# Nanobody mutations against a Fodinicola Dabb family protein

The target is a Dabb family protein from Fodinicola.

Target sequence: MIMHVVTFTWRPDASEDQIRALTKELATLPSKIPALRSYHFGPDLRLRDGNADFAVAAVVDDADGVRGYLEHPAHVELVKNFVQPIVAGRNAVQMAIAD

Starting nanobody, numbered sequentially along the chain: QVQLQESGGGLVQAGGSLRLSCAASGSTSPITAMGWYRQAPGKQREFVAISAGGSLEDAGSVKGRFTISRDNAKNTVYLQMNSLEPEDTAVYYCNVDAGDKEYWGQGTQVTVSA

Predicted starting complex, target first:
Amino acid sequence: MIMHVVTFTWRPDASEDQIRALTKELATLPSKIPALRSYHFGPDLRLRDGNADFAVAAVVDDADGVRGYLEHPAHVELVKNFVQPIVAGRNAVQMAIAD
Amino acid sequence: QVQLQESGGGLVQAGGSLRLSCAASGSTSPITAMGWYRQAPGKQREFVAISAGGSLEDAGSVKGRFTISRDNAKNTVYLQMNSLEPEDTAVYYCNVDAGDKEYWGQGTQVTVSA
């Protein structure tokens, strides 16, 4: 299987309300996106300095599953409406994990 | 429609603890978020804590003192409130997302005396 991991850094003016709205929208995606085997997300715990602000981790079966997640209309609209207004930085990794 | 049963409020002295619960029933859609808001007299309703898809978030003003937890088998969310202060006095509302709809409880009064 593949884990697609994204970290975000927020703009300084991102509000708690905007981050909460994003979190609520992310919670709706597992029921809408068949490719998702598991889905985890949330704010950084601030256990160390220098961490990003927020993470999303999606588990899919294969490379087609990565595409089926990233290009799904629900994901595309979520990124446009809830991520793009507040994001300052994004990093991503797609790694192999055990079945 | 979703029905919300809130409990656990009341009167407590400063420094004390309370545990709120909210059980959701009657949903035909997945419950995607459960959480708590509060409204103090003369103030706007404000966010307290949320459990959304297993993610937990709380407001900065209650960080470290309040803990949200969720029992998915019972569709019940809890708010453990420790180290209560008089400024925590408010009506606490359960809030639930199911499908694309949002539901609110009737509220439960929490009063913290000096």

All structures and binding changes here are computed predictions for each variant, not measurements.

## Around the target's Lys24

I50L in CDR2 is expected to help. The binder's Ile50 packs against target Arg20 and Lys24, and leucine keeps both while adding Thr23. The two side chains are equally large, so leucine's branching probably suits this helix surface better. This variant becomes the baseline.

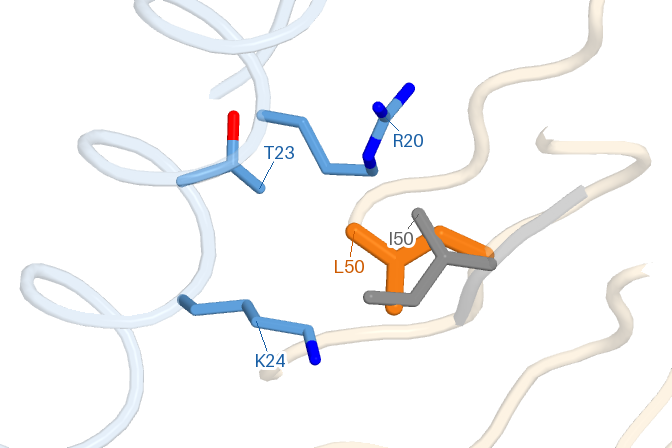
I50L beside target Arg20, Thr23 and Lys24, with the old side chain gray, the new one orange and target residues blue. In every panel, a dashed line is a polar contact in that particular model; the text counts only contacts that most of the models share.

N95L in CDR3 is a large predicted loss, with no reliable bound arrangement. The binder's Asn95 hydrogen-bonds to target Lys24. Leucine cannot, and may leave a greasy group next to the lysine's charge.

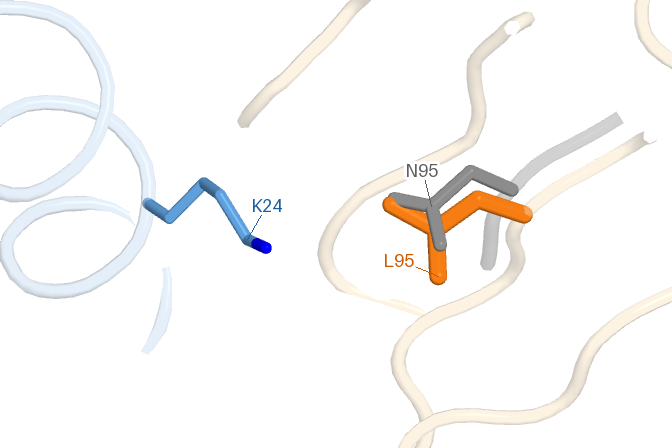
N95L with target Lys24.

D97F, also in CDR3, is expected to hurt badly. The binder's Asp97 rests against target Lys24 and forms a salt bridge with it. Phenylalanine removes the charge and adds bulk, either of which could explain why the complex becomes uncertain.

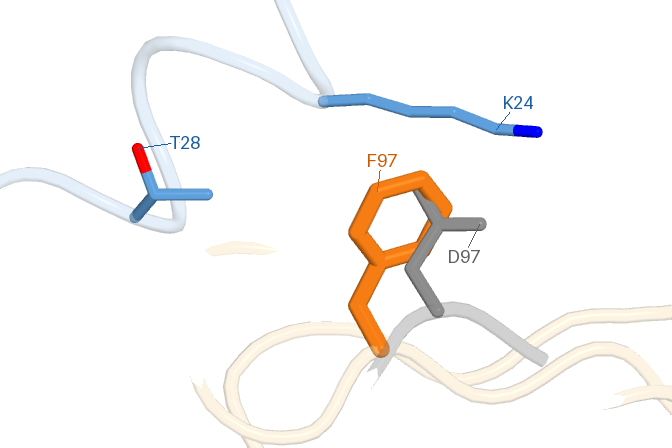
D97F with target Lys24 and Thr28.

## CDR1 and the neighbouring loops

Combining T32V and A33S in CDR1 with G53N in CDR2 is predicted to be very harmful. In the baseline, Thr32 sits against target Ala27 and Thr28, Ala33 grazes Lys24, and Gly53 brushes Ala27, Tyr39 and Phe41. The variant has no dependable placement, and the three effects cannot be separated.

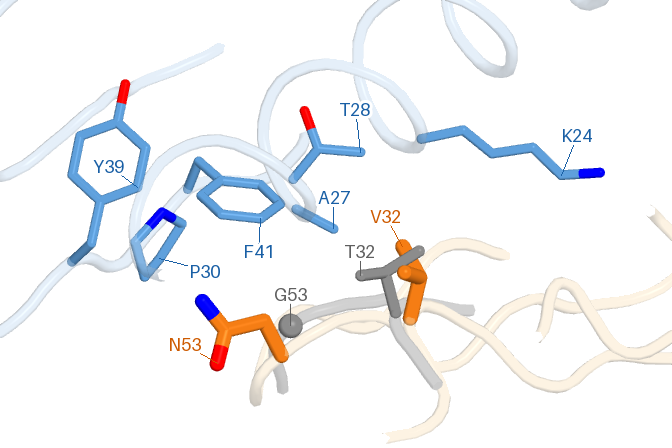
G53N and T32V among target Lys24, Ala27, Thr28, Pro30, Tyr39 and Phe41.

T32L alone brings a steep predicted loss. Threonine's fit against target Ala27 and Thr28 gives way to an uncertain binding mode, suggesting that this spot favors threonine's compact shape or its hydroxyl.

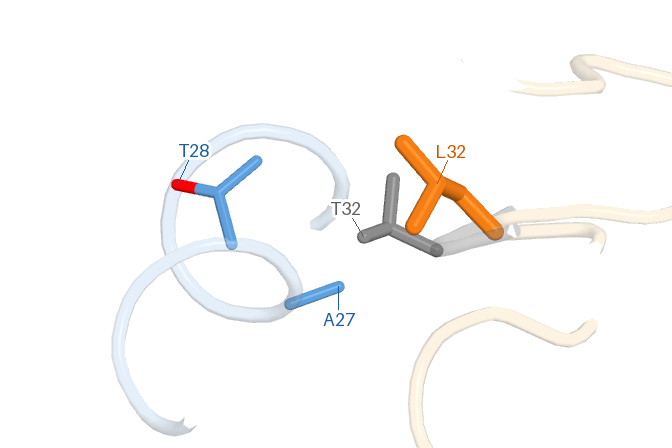
T32L with target Ala27 and Thr28.

A33M is expected to hurt severely. The binder's Ala33 only skims target Lys24, but light contact need not mean spare room. With methionine the nanobody is no longer placed reliably, perhaps because the longer side chain crowds the helix.

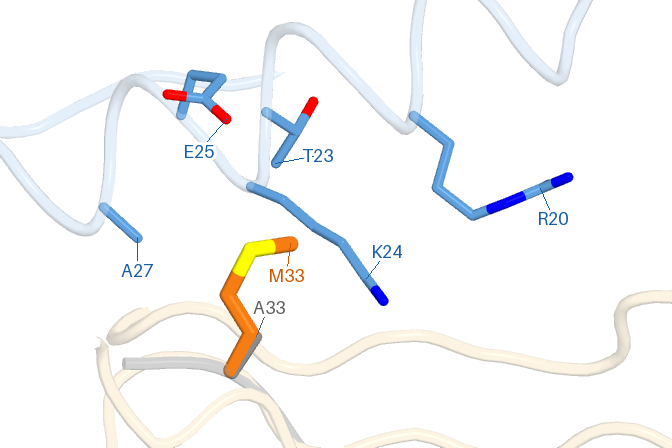
A33M laid onto the earlier design's pose, near target Arg20, Thr23, Lys24, Glu25 and Ala27.

The CDR2 pair L50A and E57Q is a large predicted loss, again without a trustworthy complex. Leu50 covers target Arg20, Thr23 and Lys24, while Glu57 hydrogen-bonds to Thr23 and lies against Thr23 and Pro43. Alanine presumably leaves a gap, though the glutamine may contribute too.

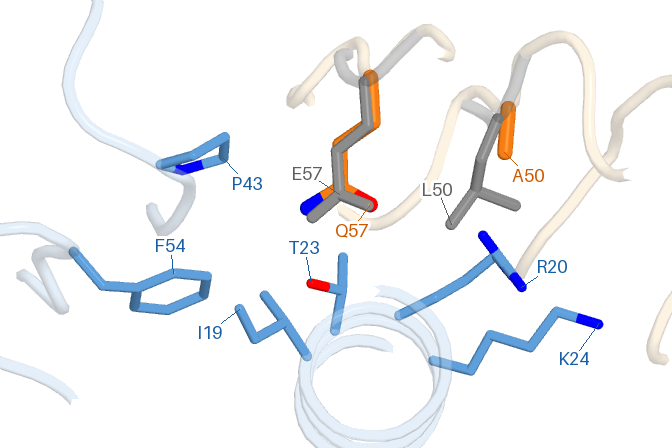
E57Q and L50A laid onto the earlier design's pose, near target Ile19, Arg20, Thr23, Lys24, Pro43 and Phe54.

G53F with D100Y in CDR3 is predicted to be strongly harmful. A bulky ring replaces the glycine near target Ala27, Tyr39 and Phe41, and the binder gives up Asp100's salt bridge to target Lys32. Either could account for the lack of a clear binding mode. The baseline still carries only I50L.

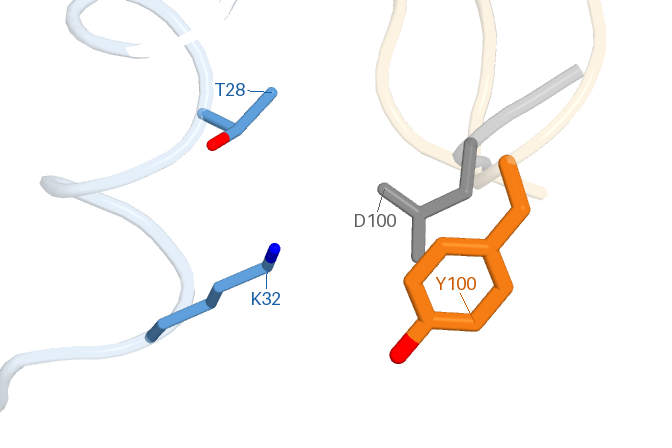
D100Y laid onto the earlier design's pose, with target Thr28 and Lys32.

## CDR2, between the target's helix and strand

G54D with E57L is a predicted gain. Gly54 has no consistent target contact, whereas Asp54 hydrogen-bonds to His40 on the target's strand. Leu57 gives up glutamate's hydrogen bond to Thr23, but still packs on Thr23 and Pro43 and now reaches Arg20. Leucine plausibly suits the proline ring and the nonpolar parts of the other two side chains. Either mutation could drive the gain, and both join the baseline.

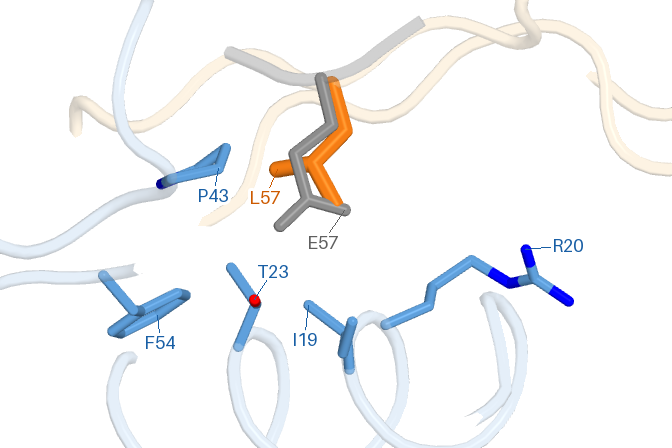
E57L among target Ile19, Arg20, Thr23, Pro43 and Phe54.

G53V, S55A and N95L together are expected to hurt considerably. Val53 packs on target Ala27, which glycine only brushed. Ala55 stays against target Phe41 but loses serine's hydrogen bond to its backbone. Leu95 trades a hydrogen bond to Lys24 for a faint touch, and the binder's Asp97 stops packing on that lysine. N95L already fared poorly alone, so the other two mutations are hard to judge.

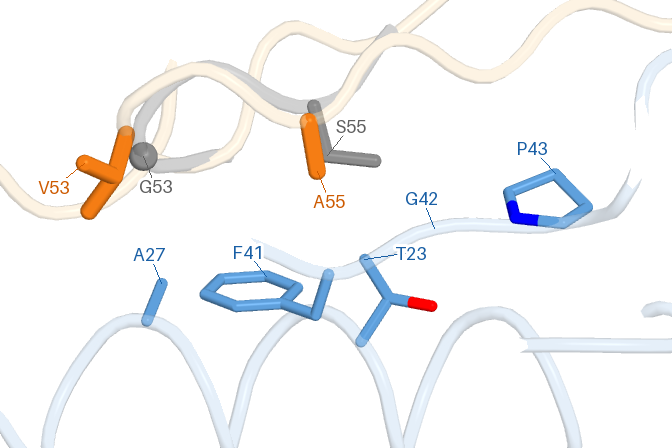
S55A and G53V with target Thr23, Ala27, Phe41, Gly42 and Pro43.

S55H gives a large predicted loss. Histidine preserves serine's packing and backbone hydrogen bond with target Phe41 and adds contact with His40, while the binder's Ala52 loses its packing on Thr23. The larger ring may nudge the loop, but these contacts do not explain so big a drop.

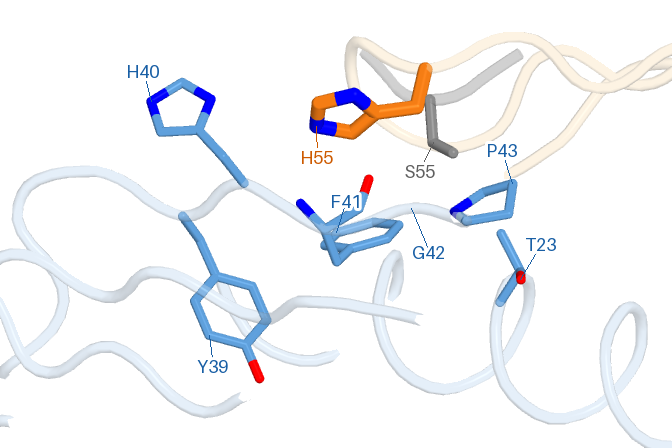
S55H with target Thr23 and the strand from Tyr39 to Pro43.

The combination of T32S, A52V and G53L is predicted to be very harmful. Ser32 loses threonine's hold on target Ala27 and Thr28. Val52 adds Lys24 to alanine's Thr23 contact, and Leu53 packs on Ala27. Elsewhere, the binder's Gly60 backbone gains a hydrogen bond to target Glu16, while Asn95 loses its bond to Lys24. The lost packing at position 32 is a plausible cause, but is not isolated.

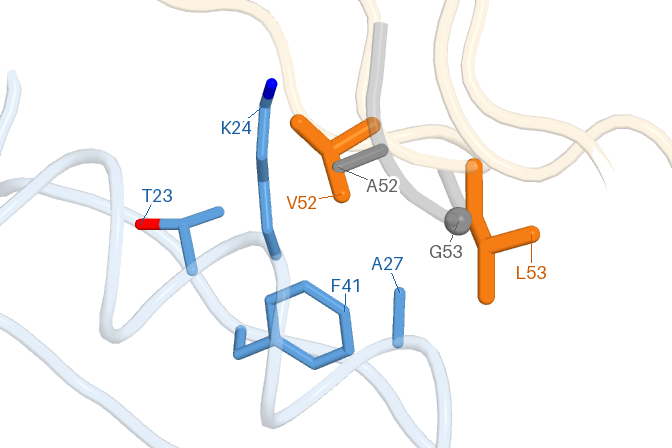
A52V and G53L with target Thr23, Lys24, Ala27 and Phe41.

L50I, S55P and D97S together are expected to hurt greatly, and yield no convincing complex. They undo the leucine against target Arg20 and Lys24, remove the serine that bonds to Phe41's backbone, and take away a salt bridge to Lys24. Proline may also distort CDR2.

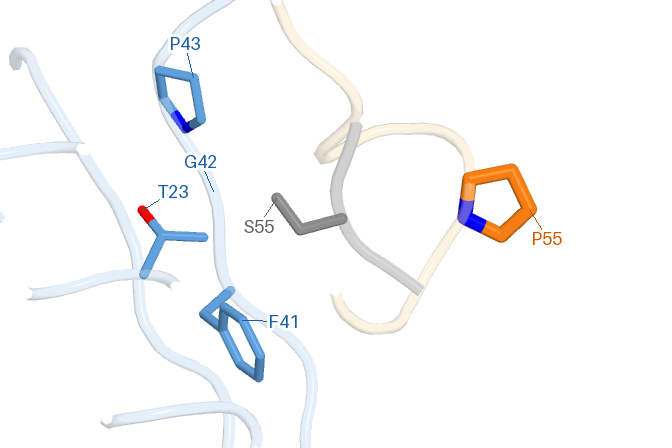
S55P laid onto the earlier design's pose, with target Thr23, Phe41, Gly42 and Pro43.

P30K in CDR1, with G53L and D58L in CDR2, is expected to help. Leu53 now packs on target Ala27, Pro30 and Phe41, a nonpolar patch spanning helix and strand that glycine hardly engaged. The binder's Pro30 had grazed target Ser31, but neither Lys30 nor either residue at position 58 makes a lasting contact. Gly60 again gains its backbone bond to Glu16, and Asn95 again loses its bond to Lys24, so that bond appears dispensable here.

Leu53 is the likeliest contributor, though it also appeared in a losing combination, where it packed only on Ala27. All three mutations enter the baseline.

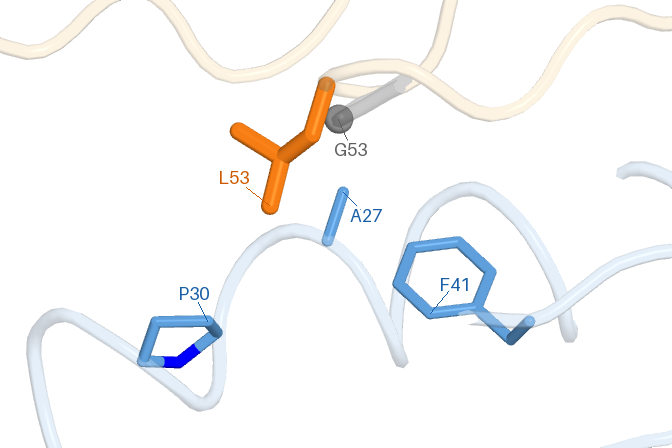
G53L with target Ala27, Pro30 and Phe41.

L53E with S55D produces a heavy predicted loss and an unresolved binding mode. One carboxylate replaces the leucine on target Ala27, Pro30 and Phe41, and another replaces the serine bonded to Phe41's backbone. Flanking the binder's Asp54, they make three acidic residues in a row, probably a poor match for this largely nonpolar surface.

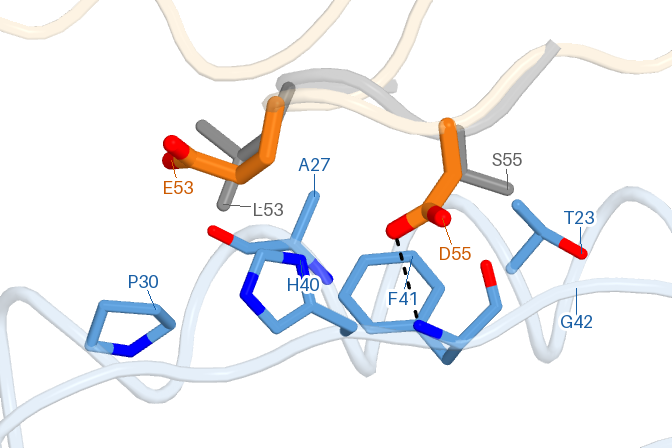
S55D and L53E with target Thr23, Ala27, Pro30, His40, Phe41 and Gly42.

T28N in CDR1, with L50I and D54W, is predicted to be harmful. The binder's position 28 makes no steady contact before or after, and Ile50 packs on target Lys24 as Leu50 does in this baseline. Trp54 replaces the hydrogen bond to His40 with packing. That exchange or the return to isoleucine may be the cost, and the baseline stays.

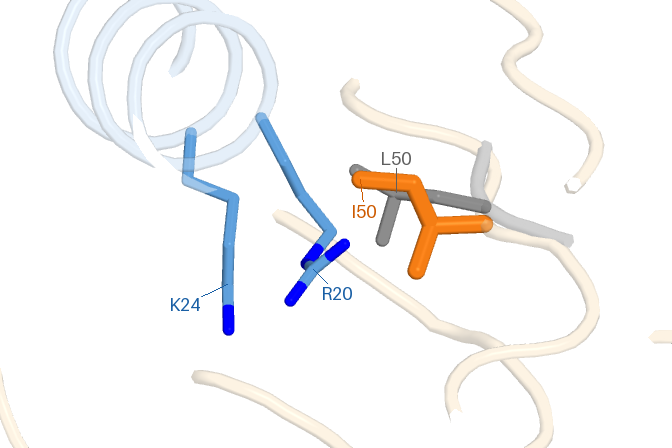
L50I with target Arg20 and Lys24.

## What this target wants from a binder

The best design carries P30K, I50L, G53L, G54D, E57L and D58L. It has a confidently modelled interface and a large predicted gain over the start.

Final sequence: QVQLQESGGGLVQAGGSLRLSCAASGSTSKITAMGWYRQAPGKQREFVALSALDSLLLAGSVKGRFTISRDNAKNTVYLQMNSLEPEDTAVYYCNVDAGDKEYWGQGTQVTVSA

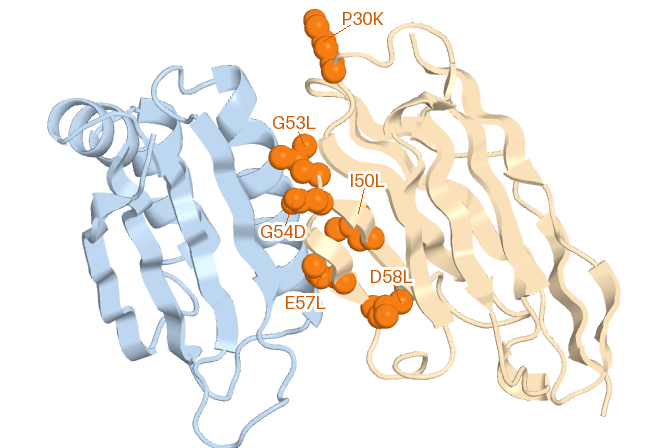
The whole final complex, with the target pale blue, the binder pale orange and side chains that differ from the start as orange spheres.

The predictions favor leucines in CDR2: Leu50 on target Lys24, Leu53 on Ala27, Pro30 and Phe41, and Leu57 on Arg20, Thr23 and Pro43. Only Leu50's benefit is shown in isolation. Along the target's strand they favor small polar side chains, with Asp54 bonding to His40 and Ser55 to the Phe41 backbone.

Target Lys24 is best met by polar partners: the binder's Asp97 and Glu102 form salt bridges, and Asn95 is preferred over leucine even though its hydrogen bond comes and goes. Thr32 is worth keeping against target Ala27 and Thr28. Framework Tyr37 and Phe47 hold target Arg20, and the Gly60 backbone bonds to Glu16, though none of these three was mutated.

The predictions argue against larger side chains at binder positions 32, 33 and 55, hydrophobic replacements at 95 and 97, and acidic residues at 53 and 55 together.